Student: The target is an archaeal RNA-binding protein. Its site is a face of beta strands, bordered by loops and a helix.

The target sequence: MGLHSATWRIHASGVDDLSLLEESLRWLAGNGCELTMDKGKSWHGSPQTIMQARVSKKKAAGESLARLGEAALASLIKEGIAKRIDAEKVMHVRVELSKLVQGEIRLAADGHTGATAKGQFKIEVYPGSEPADVMGDTIRSILGIE

The starting minibinder, 81 residues long: MALDELKNLMVQAQRAIAEVRKSDLSPVEKIIALFELEDDFQKQLIELRKKYNLSDDIFSEYFERIEDIFDNAISDVERQQ

Backbone model:
Amino acid sequence: MGLHSATWRIHASGVDDLSLLEESLRWLAGNGCELTMDKGKSWHGSPQTIMQARVSKKKAAGESLARLGEAALASLIKEGIAKRIDAEKVMHVRVELSKLVQGEIRLAADGHTGATAKGQFKIEVYPGSEPADVMGDTIRSILGIE
Amino acid sequence: MALDELKNLMVQAQRAIAEVRKSDLSPVEKIIALFELEDDFQKQLIELRKKYNLSDDIFSEYFERIEDIFDNAISDVERQQ
Repeated sequence: MGLHSATWRIHASGVDDLSLLEESLRWLAGNGCELTMDKGKSWHGSPQTIMQARVSKKKAAGESLARLGEAALASLIKEGIAKRIDAEKVMHVRVELSKLVQGEIRLAADGHTGATAKGQFKIEVYPGSEPADVMGDTIRSILGIE
Repeated sequence: MALDELKNLMVQAQRAIAEVRKSDLSPVEKIIALFELEDDFQKQLIELRKKYNLSDDIFSEYFERIEDIFDNAISDVERQQ
């Protein structure tokens, strides 16, 4: 399936419903994910939480990517995958947190200023292949297109 | 001029990231700071969009550049753990 792992991360403030955020993140990453919550303080001293779900098995990482759904995956292909891939062969995506907690996936558009869940998909790159091609093939396979 | 202010905004974002990196904050608190800084710089870009009536193309270019540098900074903190 072209992926090593997936990670989803949320930054939550002290007024957020952490149970709801946790439920949403487990849904997006998969129920077998390793979920952590790390607490700290903002510049202003208010409590903050970094919530993270890690998926270390290749099949499960692919299922998390597939959870984005047909419309979001098609949009990633159309807009270009290469620009989302960093030097460490990780594809970055963002989904609107307000929609995620309602059970809806919406990729954060340019100009979106609300909170997001940040996804990172580590790409399994074989000798002689390019990360963007591997990810594109993976997404097209999920969508059932060539 | 609009382009000068956009370039200065990017310089200031890189400086802010560098300050977080060299700080003695815990890794978790560095990540929190980077999330907060990204929000601040995105809001500043939106204000520049209003001030100069930036085209959609220019706005999107700089919005995506802000996202990229903060995503990379957060990933770097994670990798240094």

How do they meet?

Tutor: Binder helix 2 lays Val28, Ile31, Ile32 and Phe35 around target Ile50. Helix 3 offers acidic side chains to target Arg9, Lys83, Arg94 and Lys118. All structures and binding effects here, however plausible, are computed rather than measured. Each mutant carries edits to the binder and is compared with the template, the best design so far.

Student: Is binding preserved in the mutant with Lys43 to Asp and Glu67 to Trp?

Tutor: No, predicted binding is greatly reduced. Trp67 lies against target Arg94 and Ala108 but cannot keep the glutamate's salt bridge to Arg94, and may offer too little in return here. Binder position 43 has no stable contact before or after, though that edit could still share the blame.

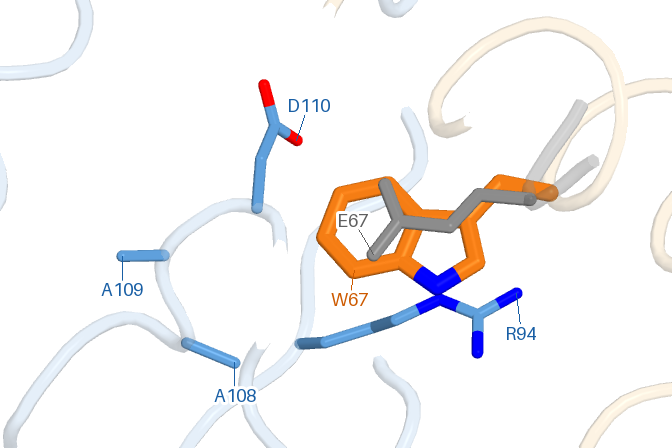
Glu67 to Trp near target Arg94, Ala108 and Asp110, with the old side chain gray, the new one orange and target residues blue. These views use one predicted model apiece and draw its polar contacts as dashes; the discussion ignores those that don't recur across predictions.

Student: Suppose Glu64 to Phe and Glu67 to Trp are introduced. What happens to binding?

Tutor: It is predicted to weaken severely. The glutamates' salt bridges to target Lys83 and Arg94 are removed, and the mutant has no reliable placement on the target, so what the rings touch is unknown.

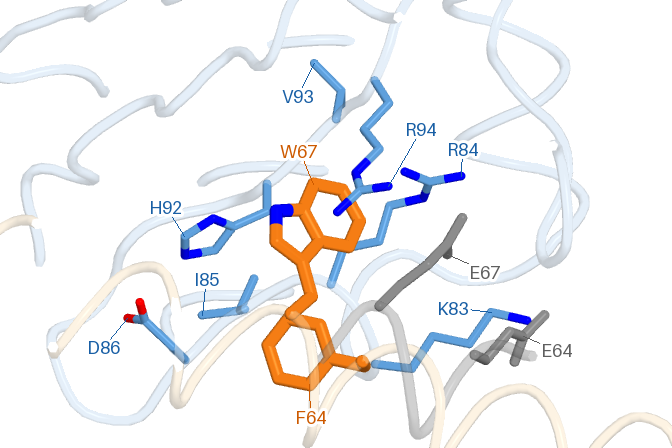
Glu64 to Phe and Glu67 to Trp, with target Lys83, Arg84, His92 and Arg94.

Student: Would Glu67 to Trp with Ser75 to Asn be a gain or a loss?

Tutor: A large predicted loss. Asn75 hydrogen bonds to target Gln120, which serine only grazes, and binder Asp71 gains a hydrogen bond to target His92. Trp67 rests on target Arg94 without pairing with its charge, a cost that may outweigh those bonds.

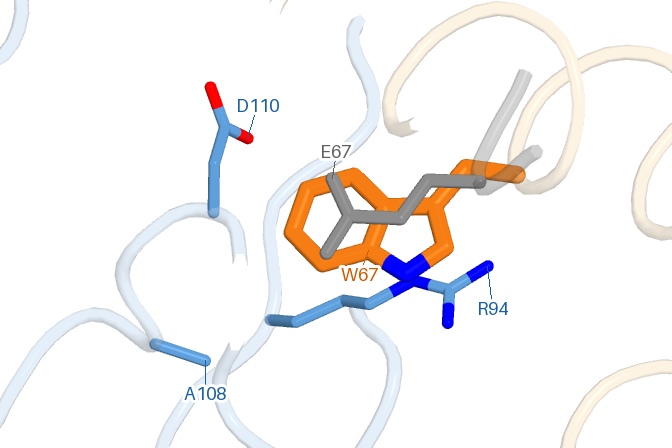
Glu67 to Trp beside target Arg94, Ala108 and Asp110.

Student: How do Glu29 to Tyr, Glu64 to His and Glu67 to Tyr look for binding?

Tutor: Poor; modelled binding deteriorates. Tyr29 extends to target Lys41, His64 hydrogen bonds to target Asp110, and Tyr67 to target His92. However, target Lys83 loses its salt bridge with binder Glu64, and target Arg94 those with binder Glu38 and Glu67. The new contacts apparently fail to compensate.

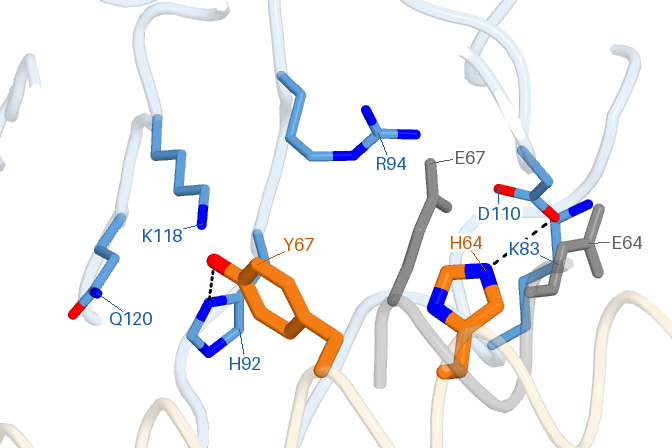
Glu64 to His and Glu67 to Tyr among target Lys83, His92, Arg94 and Asp110.

Student: After Glu36 to Asp and Phe59 to Arg, how well does this binder bind?

Tutor: Far less well, by prediction, and its position becomes uncertain. In the template, Glu36 touches target Ser42, and Phe59 covers target Asp110 and Gly111. Aspartate may be too short, or flexible arginine a poor substitute for a ring on that loop.

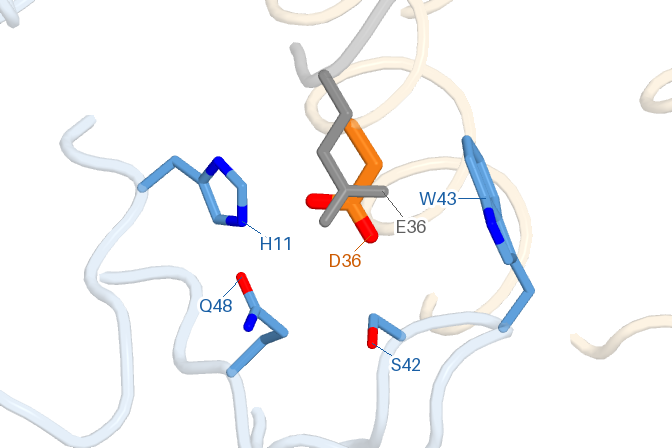
Glu36 to Asp near target Ser42, Trp43 and Gln48.

Student: Is binding preserved with Glu36 to Gln, Glu64 to Lys and Ser75 to Glu?

Tutor: No, it is expected to fall sharply. Lys64 pairs with target Asp110 and Glu75 with target Arg9, but Lys64 also approaches the target's positive Arg84. Gln36 only skims target Ser42, and binder Asp71 loses its bridge to target Arg94. Repulsion and lost contacts may both contribute.

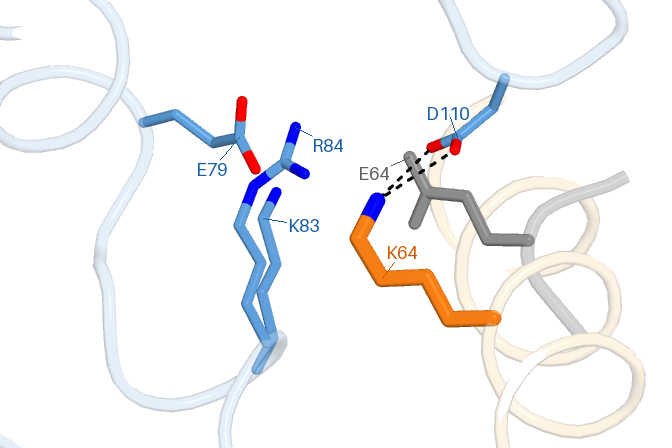
Glu64 to Lys among target Lys83, Arg84 and Asp110.

Student: Suppose the binder takes Glu38 to Asp and Ile74 to Tyr. What then?

Tutor: Predicted binding weakens. Glu38 bridges to target Arg94 and Lys118, whereas the shorter aspartate reaches only Arg94. Tyr74 settles against Lys118, while binder Glu67 loses its bridge to Arg94 and binder Asp71 its bridge to Lys118. Together the edits seem to disturb a shared charge network.

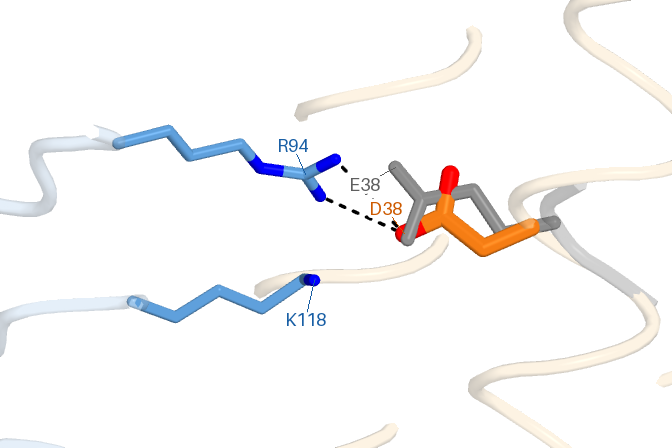
Glu38 to Asp beside target Arg94 and Lys118.

Student: Would Phe63 to Met with Glu67 to Lys be a gain or a loss?

Tutor: A heavy loss in the prediction. Met63 only brushes target Asp110 and Gly111, where the ring sits snugly. Lys67 hydrogen bonds to the backbone of that loop, but puts a positive charge against target Arg94, plausibly turning attraction into repulsion.

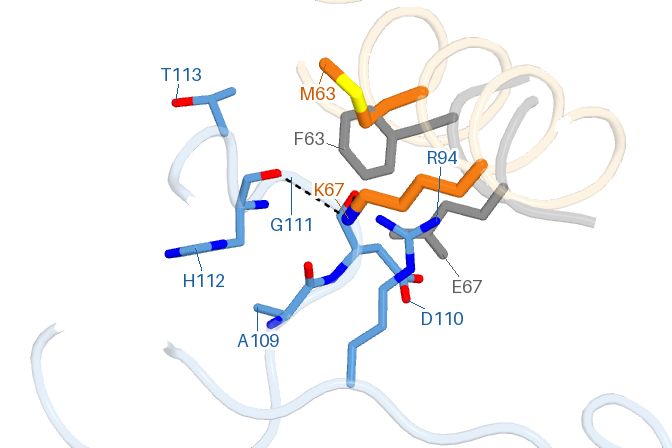
Phe63 to Met and Glu67 to Lys, with target Arg94 and Ala109 through Thr113.

Student: How do Glu36 to Lys, Glu67 to Arg and Asp68 to Leu look?

Tutor: Very poor; computed binding drops steeply, with no dependable bound arrangement. The edits remove acids at target Ser42, at Arg94 and near Lys83. Shifting the binder's charge so far toward positive probably suits this largely basic surface badly.

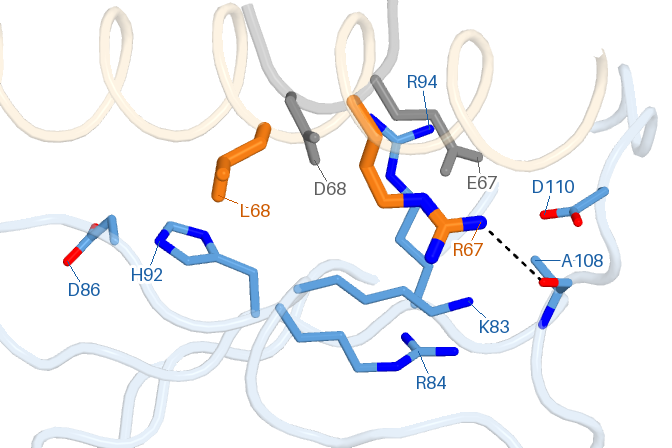
Glu67 to Arg and Asp68 to Leu near target Lys83, Arg84, His92 and Arg94.

Student: After Asp71 to Leu and Arg79 to Asn, how well does it bind?

Tutor: Less well than before, the prediction says. Leu71 still touches target His92 but cannot form aspartate's salt bridges to target Arg94 and Lys118. Asn79 lets go of target Glu88, and binder Glu38 loses its bridge to Arg94. Charge at position 71 likely matters, though that edit is not isolated.

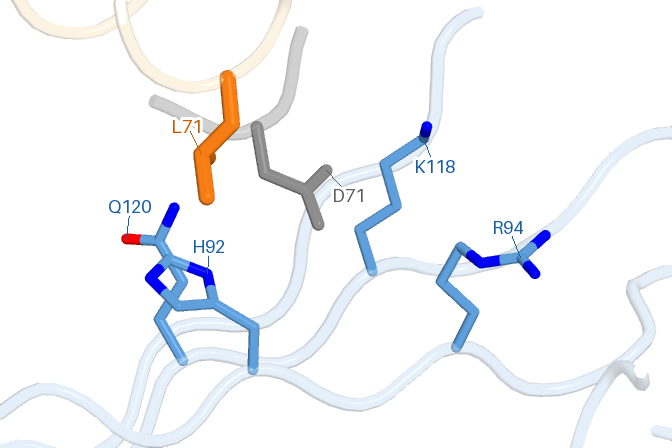
Asp71 to Leu among target His92, Arg94 and Lys118.

Student: Is binding preserved with Ile31 to His and Asn72 to Lys?

Tutor: Yes, essentially preserved in the prediction. His31 keeps the contact with target Ile50 and adds Arg9 and a hydrogen bond to His11, while binder Phe35 slips off target Arg9, Ile50 and Lys118. These shifts may cancel. Lys72 gives up only a faint touch on target Asp86. The starting design remains the template.

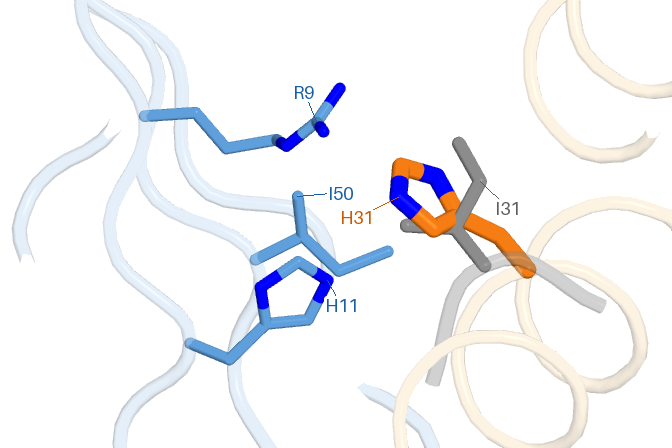
Ile31 to His beside target Arg9, His11 and Ile50.

Student: Suppose Phe63 to Met, Glu64 to Phe and Asp68 to Phe come together. What happens?

Tutor: Binding is predicted to improve, and this mutant becomes the template. Whereas Asp68 hardly reaches target Lys83, Phe68 lies across target Arg84, Ile85, Asp86 and His92. Phe64 rests on target Lys83 and Arg84, and Met63 on target Asp110. Lysine and arginine have long carbon stems that rings can cover, which may repay the lost salt bridges to target Lys83 and Arg94. Met63 and Phe64 each appear in an earlier losing mutant, so Phe68 is a tempting explanation, but the credit belongs to the set.

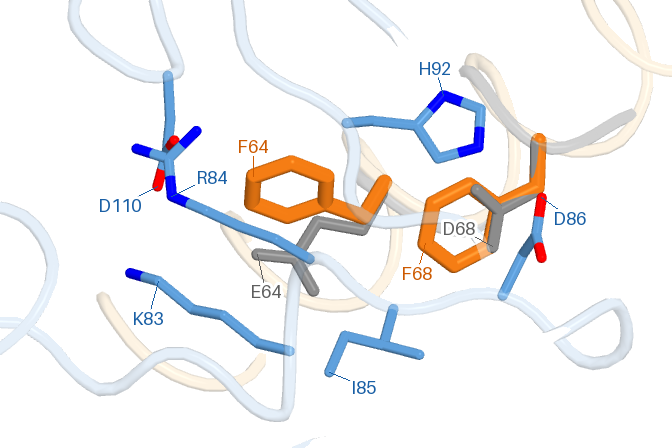
Glu64 to Phe and Asp68 to Phe near target Lys83 through Asp86 and His92, with the old binder laid onto the new pose.

Student: Would Phe68 to Leu with Ser75 to Tyr be a gain or a loss?

Tutor: A large computed loss, leaving no trustworthy complex. Leucine may be unable to span the target patch from Arg84 to His92 as the ring does, and tyrosine may crowd target Arg9 and Gln120, which the small serine just reaches.

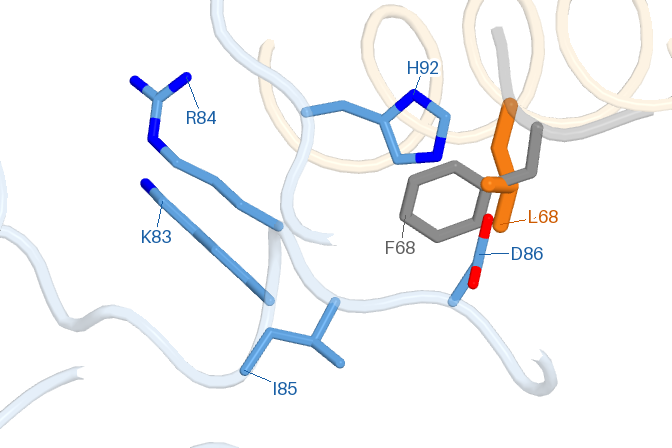
Phe68 to Leu with target Arg84, Ile85, Asp86 and His92.

Student: How do Ile32 to Gln and Phe64 to Asp look for binding?

Tutor: Very poor; predicted binding deteriorates badly and the docking is unclear. Ile32 nestles among target Gly40, Lys41, Ser42, Gln48 and Ile50, while Phe64 covers target Lys83 and Arg84. Polar replacements probably undermine hydrophobic contact on both helices at once.

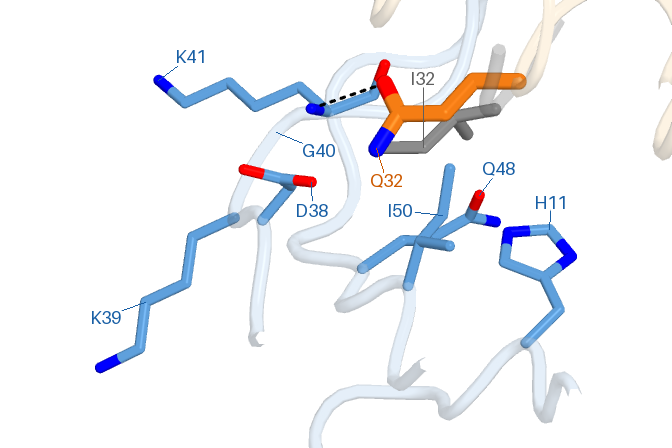
Ile32 to Gln near target Gly40, Lys41, Gln48 and Ile50.

Student: After Val28 to Glu, Ile32 to Lys and Phe35 to Glu, how well does it bind?

Tutor: Much less well, by prediction, with no settled position. The original side chains form a nonpolar ridge over the target strands, including Asp38, His11 and Ile50. Burying charges there would strip away their water, presumably at considerable cost.

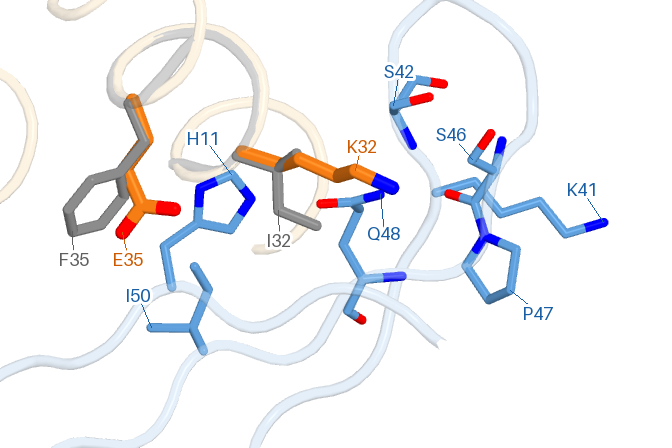
Ile32 to Lys and Phe35 to Glu near target His11, Gln48 and Ile50, with the mutant laid onto the template's pose.

Student: Is binding preserved with Glu36 to Arg and Glu78 to Arg?

Tutor: No, modelled binding is far weaker, and no convincing fit emerges. Glu36 touches target Ser42, while Glu78 pairs with target Arg9 and hydrogen bonds to target Gln52. An arginine at binder position 78 would likely repel Arg9 instead.

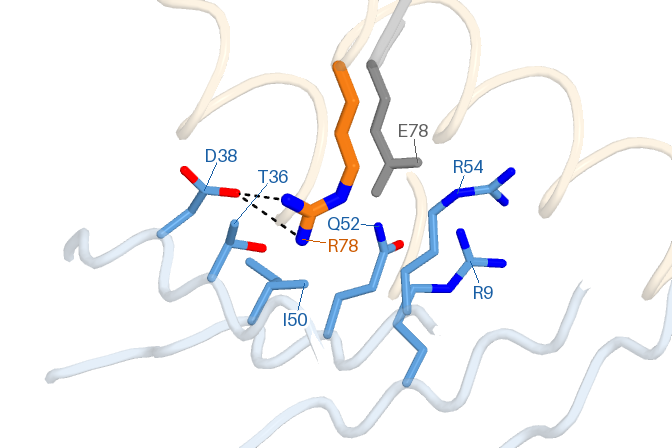
Glu78 to Arg beside target Arg9, Gln52 and Arg54.

Student: Suppose Glu29 to Asn and Glu67 to Trp are introduced. What happens to binding?

Tutor: It is expected to improve, and both edits join the template. Asn29 hydrogen bonds to the backbone of target Lys41, a residue that glutamate scarcely meets. Trp67 lies on target His92 and Arg94. Binder Glu36 gains a backbone hydrogen bond with target Trp43, although binder Ser60 loses its bonds to target Lys83 and Asp110.

Student: Why might tryptophan fare differently here?

Tutor: Glu67 already lacks its salt bridge to target Arg94 in the preceding template, so replacing it may cost less, and neighboring binder Phe68 may support the ring. Asn29 could also account for the gain.

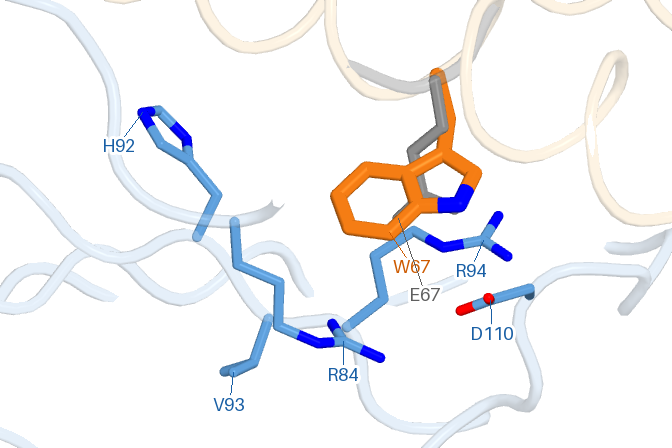
Glu67 to Trp near target His92 and Arg94, with the old binder laid onto the new pose.

Student: Would Val28 to Lys, Phe64 to Asn and Arg79 to Leu be a gain or a loss?

Tutor: A major predicted loss, with the binder's placement in doubt. The edits remove valine from target Asp38, Lys39 and Ile50, the ring from target Lys83, Arg84 and Asp110, and arginine's salt bridge to target Asp86. Any of these could matter.

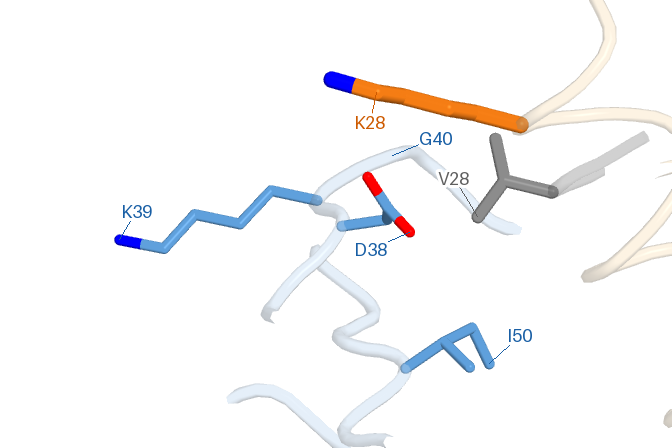
Val28 to Lys beside target Asp38, Lys39, Gly40 and Ile50.

Student: How do Val28 to Ile and Ser75 to Asn look for binding?

Tutor: Promising: predicted binding improves, and both edits are kept. Ile28 retains valine's contacts and adds target Gly40, suggesting that its extra carbon fills spare room. Asn75 keeps serine's hydrogen bond to target Gln120 and also reaches target Arg9. Binder Glu38 switches its bridge from target Lys118 to Arg94, and binder Ser60 again bonds to target Asp110.

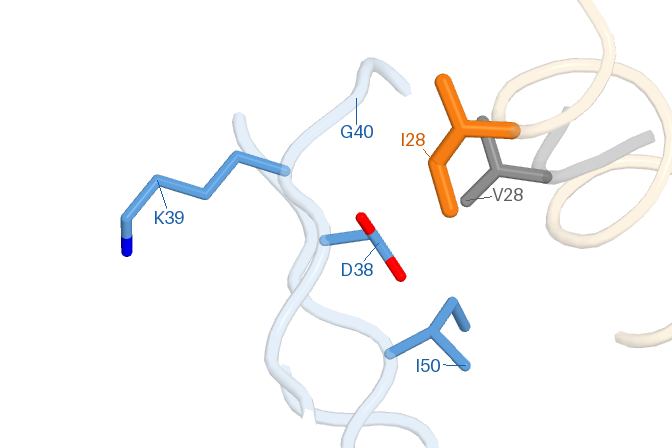
Val28 to Ile beside target Asp38, Lys39, Gly40 and Ile50.

Student: Which design is best overall?

Tutor: That mutant, which is predicted to bind far better than the start. Its new residues are Ile28, Asn29, Met63, Phe64, Trp67, Phe68 and Asn75.

Its sequence: MALDELKNLMVQAQRAIAEVRKSDLSPINKIIALFELEDDFQKQLIELRKKYNLSDDIFSEYMFRIWFIFDNAINDVERQQ

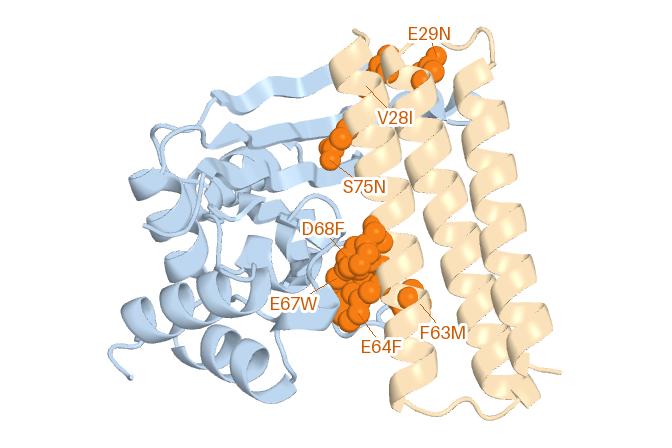
The final complex, with the target pale blue, the binder pale orange and side chains that differ from the start as orange spheres.

Student: So what does this target want from a binder?

Tutor: On binder helix 2, the predictions favor a nonpolar ridge of Ile28, Ile31, Ile32 and Phe35 around target Ile50, with histidine apparently tolerated at 31. Alongside it, polar Asn29 and Glu36 hydrogen bond to the target backbone.

On helix 3, they favor aromatic side chains at 64, 67 and 68 together, covering target Lys83 through Asp86, His92 and Arg94, while binder Phe59, Ser60 and Met63 meet the target's Asp110 loop. They also favor keeping acids at binder positions 38 and 71 for target Arg94, and at 78 for target Arg9 and Arg54, with an amide at 75 for target Arg9 and Gln120.

The predictions disfavor charges in the nonpolar ridge, small polar replacements for binder Phe64, positive side chains facing the target's arginines, and giving up salt bridges without broad packing in return. Since every mutant combines edits, these preferences are inferences, and a side chain's value may depend on its neighbors.